The binder covers a patch of Cas2, a CRISPR-associated endoribonuclease from Mycoplasmoidaceae, made of a lysine-rich helix, a neighboring strand that ends in a tyrosine, and a stretch near the C-terminus. All structures and binding effects described here come from computation, and none has been measured in a laboratory.

The target sequence is: MRIIVMFDLPCTESKERKEYTIFHKELIKNGYTMIQYSIYSKIINFKEKTDSEIDKLKRKLPNDGNIRVLVITDKQYSDMRVILGNKNINEIYNSSERYVKI

The starting antibody Fv is: VH: QVQLPESGPRLVKPSETLSLTCSVSGESISNRLAAWTWIRQHPGKGLEWIGNILYNGNTDYSPSLKTRLTISIDTSKNQFYLRLNSATAADTAVYYCARFNVFMAGDVIQFSGMPVWGQGTTVTVSS VL: DIVMTQSPLSLPVTPGEPASISCRSSQSYDDDDSFLQLDWYLQKPGQSPQLLIYLEDIRASGVPDRFSGSGSGTYFTLKISRVEAEDVGVYYCMQSVQLPFTFGQGTKVEIK

Numbering runs sequentially along each chain. Binder residues are marked heavy or light, and unmarked residues belong to the target. Each round is compared with the parent, the best design so far.

What happens with heavy Arg32→Gly, heavy Phe103→Leu and light Ile58→Thr? The variant is predicted to bind worse. Heavy Gly32 keeps the backbone hydrogen bond to Tyr37 but no longer packs against it, heavy Leu103 trades Met34 for Tyr20, and light Thr58 only grazes the helix where isoleucine lay across Lys25, Ile28 and Lys29. Salt bridges to both lysines also go. Smaller side chains may cover this surface too thinly.

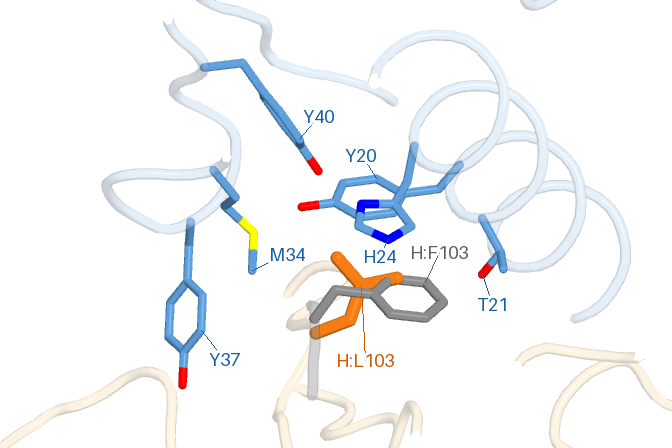
Heavy Phe103→Leu near Tyr20, Thr21, His24 and Met34, with the old side chain gray, the new one orange and target residues blue. In every panel, a dashed line is a polar contact in that particular model; only those that persist from model to model count as bonds in the text.

How do heavy Arg99→Gln, heavy Asp107→Trp and light Asp32→Glu fare? Together they are predicted to be neutral, so the parent stays. All the original residues sit at the fringe of the interface. The tryptophan gains packing on Cys11, while heavy Met104 loses its backbone hydrogen bond to Tyr20.

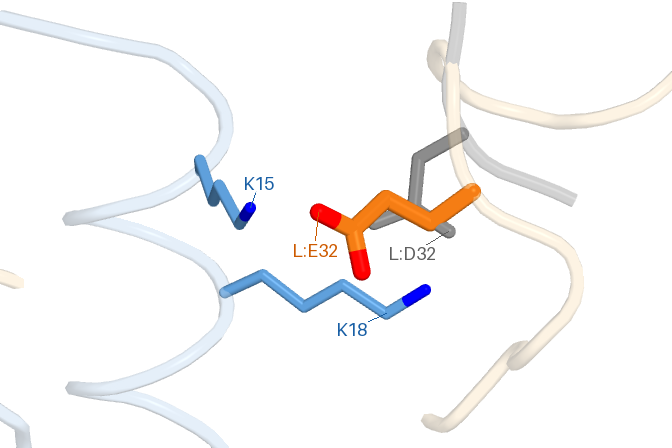
Light Asp32→Glu near Lys15 and Lys18.

What does light Leu55→Gly do on its own? It is predicted to be deleterious. This CDR-L2 leucine packs on Lys25 and hydrogen-bonds to it through the backbone. The variant cannot be placed reliably on the target, so its contacts are unknown, but glycine plausibly removes packing and loosens the loop.

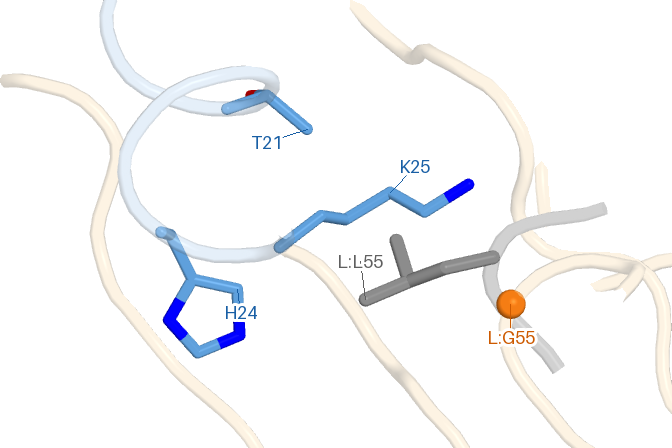
Light Leu55→Gly near Thr21, His24 and Lys25.

And heavy Phe103→Thr, in CDR-H3? It scores level with the parent and is not kept. Threonine still packs on His24 and Met34, gives up Thr21 and hydrogen-bonds to Tyr20. The binder shifts, letting heavy Gln110 hydrogen-bond to Thr21. Polar contacts apparently make up for the missing ring.

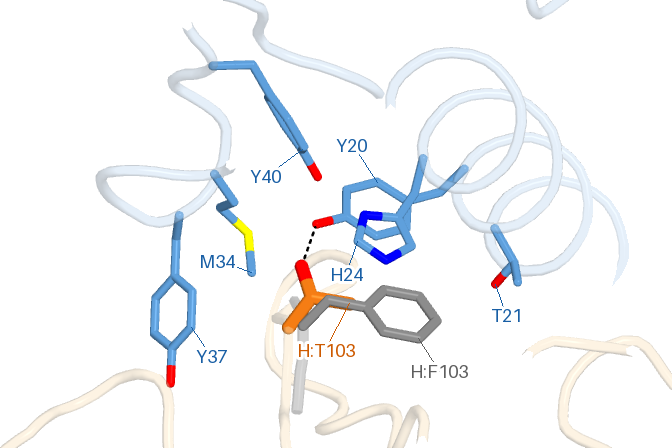
Heavy Phe103→Thr near Tyr20, Thr21, His24 and Met34.

What comes of heavy Arg32→Glu, heavy Val102→Thr and light Asp33→Pro? The combination is predicted to be beneficial and becomes the parent. Heavy Glu32 retains only the backbone bond to Tyr37, but heavy Thr102 both packs on and hydrogen-bonds to that tyrosine, which valine hardly reached. Light Pro33 settles on Ser14 and Arg17, where aspartate had no lasting contact. The binder also shifts, and the credit cannot be divided among the substitutions.

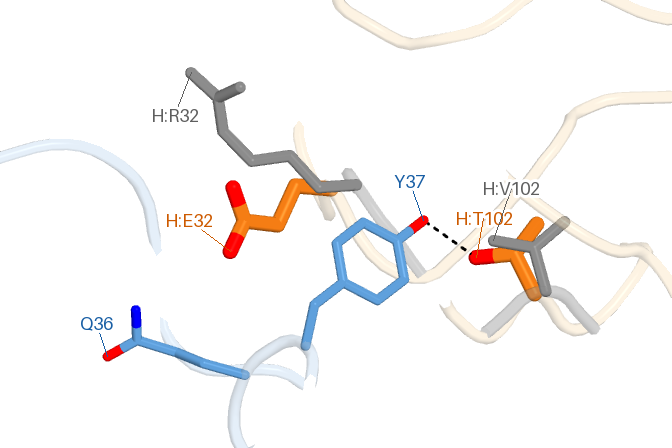
Heavy Arg32→Glu and Val102→Thr near Gln36 and Tyr37.

Next, what of heavy Met104→Lys, light Asp32→Ser and light Gln37→Leu? This design scores above the parent and replaces it. Heavy Lys104 packs on Tyr37 as methionine did, probably through its long aliphatic stem, and adds a backbone hydrogen bond to Tyr20. Light Ser32 only brushes the target and light Leu37 makes no stable contact. Nearby, light Pro33 gains a backbone bond to Thr21 and light Phe35 packs on Ile22, so some of the benefit may be indirect.

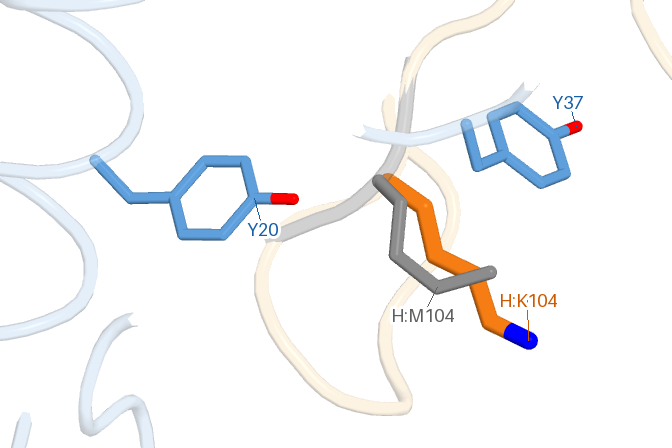
Heavy Met104→Lys near Tyr20 and Tyr37.

Where do heavy Gly26→Asn, heavy Gly106→Thr and light Asp31→Leu lead? They are predicted to be deleterious and are dropped. Both heavy positions remain marginal to the interface, while light Leu31 loses the backbone hydrogen bond that aspartate made to Ser14. That loss may matter, as may replacing glycines, which allow loop shapes that other residues resist.

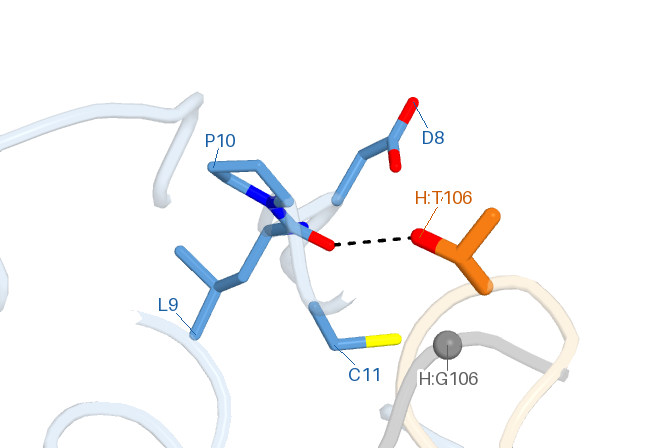
Heavy Gly106→Thr near Asp8, Leu9, Pro10 and Cys11.

What about light Tyr54→Ile, in the framework? The predicted effect is neutral, and tyrosine stays. Its ring rests on Ile28, whereas isoleucine makes no stable contact. Heavy Gln1 picks up a backbone bond to Tyr93, so the ring's packing is either minor or compensated.

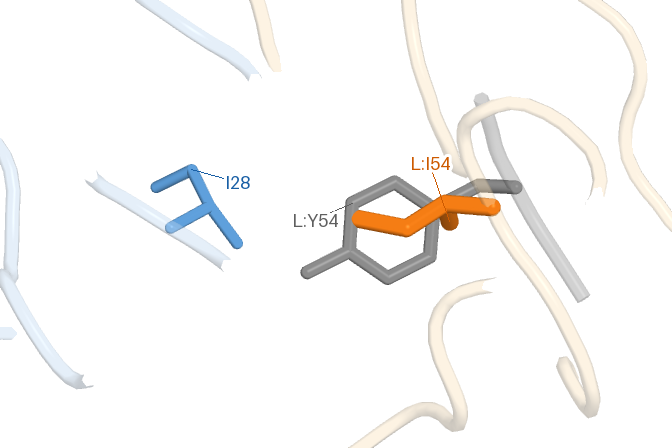
Light Tyr54→Ile near Ile28.

How does the design respond to heavy Glu32→Tyr, heavy Val108→Thr and light Asp57→Thr? It scores below the parent. Heavy Tyr32 adds packing on Tyr37, and heavy Thr108 skims Arg17 as valine did. Light Thr57, however, turns a salt bridge with Lys25 into an ordinary hydrogen bond, and light Ile58 slips off Ile28. Removing a negative charge beside the lysines is a plausible cost.

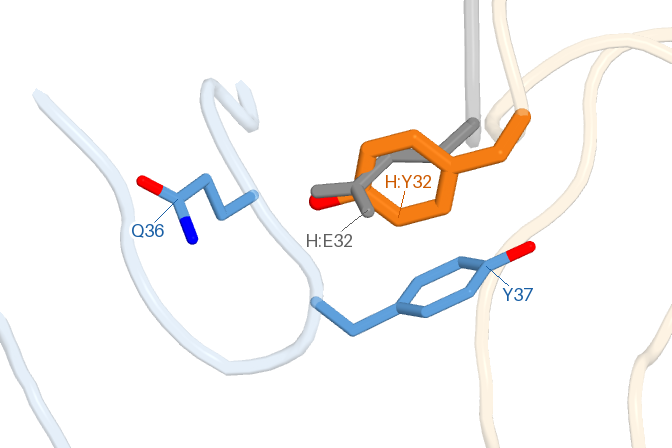
Heavy Glu32→Tyr near Gln36 and Tyr37.

What follows from heavy Ser30→His, light Pro33→Ile and light Ile58→Ser? The variant is predicted to bind far worse. Heavy His30 gains a backbone bond to Asn86. Light Ile33 packs on Arg17 and Lys18, but CDR-L1 loses its backbone bonds to Ser14, Lys18 and Thr21, perhaps because proline held it in shape. Light Ser58 gives up isoleucine's packing, echoing the earlier threonine.

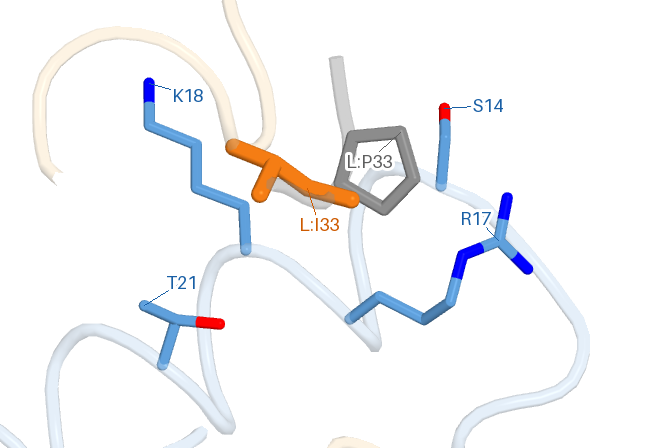
Light Pro33→Ile near Ser14, Arg17, Lys18 and Thr21.

Now take heavy Leu33→Phe, light Asp31→Ser and light Ser32→Thr: what results? The design scores far below the parent. Heavy Phe33 touches the same residues as leucine, Met34 through Tyr37 and Asn88, although heavy Asn31 comes away from Asn88. Light Ser31 loses the backbone bond to Ser14, and light Thr32 stays peripheral. These contacts hardly explain so large a drop.

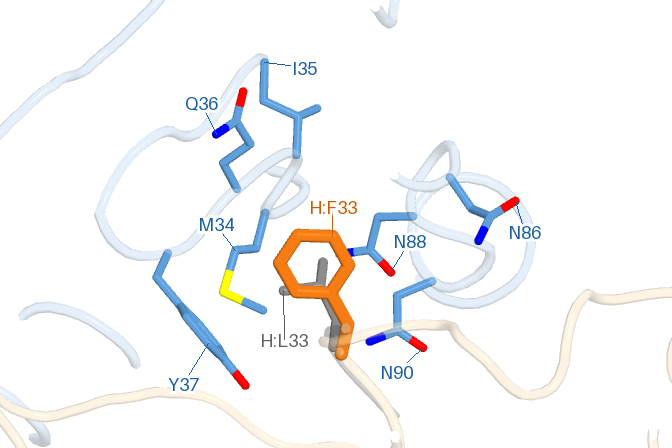
Heavy Leu33→Phe near Met34, Ile35, Gln36, Tyr37 and Asn88.

How do heavy Phe103→Tyr, light Asp31→Asn and light Ile58→Val compare? They are predicted to be neutral overall and are not adopted. Heavy Tyr103 keeps the ring's contacts, adds Tyr20 and hydrogen-bonds to Thr21. Light Asn31 loses the Ser14 bond, and light Val58 holds Lys25 and Lys29 but not Ile28. Gains and losses may cancel.

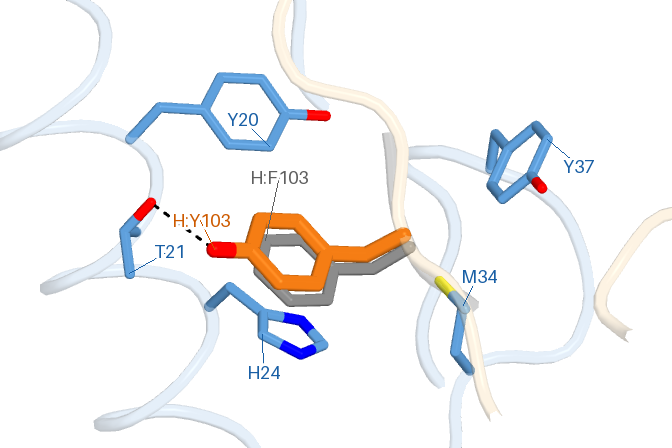
Heavy Phe103→Tyr near Tyr20, Thr21, His24 and Met34.

What if heavy Leu33→Phe comes with light Tyr54→Ser and light Glu56→Asp? The set is predicted to be strongly deleterious. Light Asp56 forms a salt bridge with Lys25, while light Ser54 leaves Ile28. Heavy Phe33 misses Ile35, and neighboring heavy Ser28 and Asn31 lose contacts with Asn86 and Asn88. Both variants with this phenylalanine fall steeply, suggesting that the ring crowds CDR-H1, though it is never tested alone.

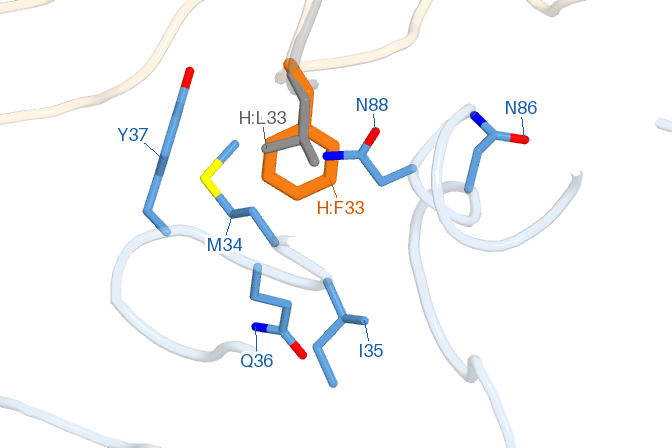
Heavy Leu33→Phe beside Met34, Ile35, Gln36, Tyr37, Asn86 and Asn88.

What does heavy Ala105→Pro do? It is predicted to bind far better and becomes the parent. Alanine packs only on Tyr20, whereas proline also reaches Arg17. Heavy Phe103 gains Tyr20 too, although light Phe35 leaves Ile22. The proline ring probably both adds nonpolar surface and stiffens CDR-H3 in a suitable shape.

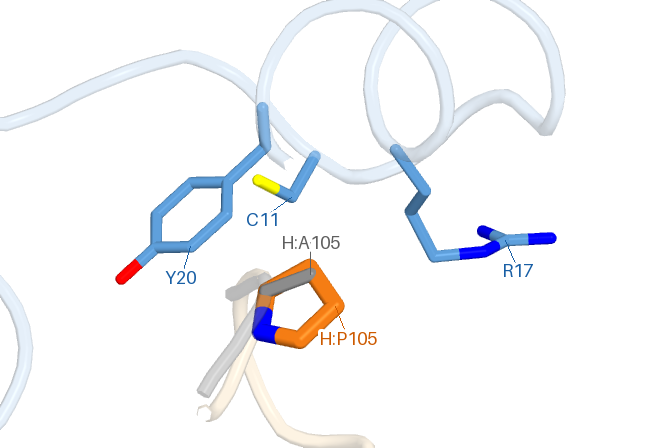
Heavy Ala105→Pro near Cys11, Arg17 and Tyr20.

This is the best design overall, predicted to bind far better than the start, with a confidently modelled interface. It carries heavy Arg32→Glu, Val102→Thr, Met104→Lys and Ala105→Pro, and light Asp32→Ser, Asp33→Pro and Gln37→Leu.

Its sequence is: VH: QVQLPESGPRLVKPSETLSLTCSVSGESISNELAAWTWIRQHPGKGLEWIGNILYNGNTDYSPSLKTRLTISIDTSKNQFYLRLNSATAADTAVYYCARFNTFKPGDVIQFSGMPVWGQGTTVTVSS VL: DIVMTQSPLSLPVTPGEPASISCRSSQSYDDSPSFLLLDWYLQKPGQSPQLLIYLEDIRASGVPDRFSGSGSGTYFTLKISRVEAEDVGVYYCMQSVQLPFTFGQGTKVEIK

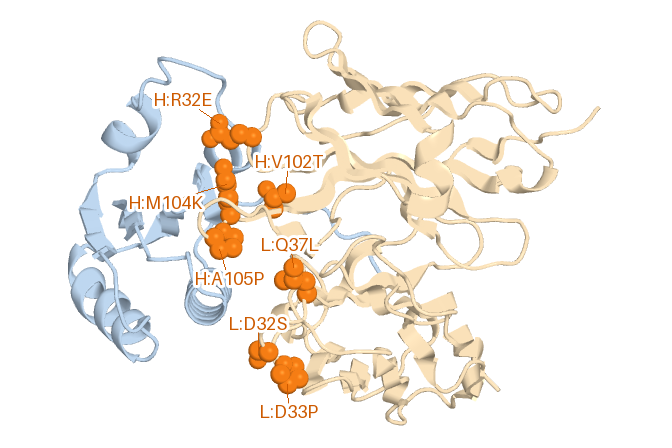
The final complex, with the target pale blue, the binder pale orange and side chains that differ from the start as orange spheres.

For this target, the predictions favor a CDR-H3 fitted against Arg17, Tyr20 and Tyr37. Proline at heavy 105 has the clearest support, while heavy Thr102 and Lys104 arrive in beneficial combinations. Heavy 103 tolerates either an aromatic ring or a hydrogen-bonding threonine. Along the strand from Met34 to Tyr37, the predictions favor leucine at heavy 33, beside a backbone hydrogen bond from heavy 32 that survives every side chain tried.

Around Lys25, Ile28 and Lys29, they favor nonpolar packing paired with negative charge: light Leu55, an acidic light 57 and a branched hydrophobic residue at light 58. Light Pro33 appears to suit the Arg17 end of the helix. Avoid glycine at light 55 and, on the weaker evidence of combined substitutions, phenylalanine at heavy 33 and small polar residues at light 57 or 58.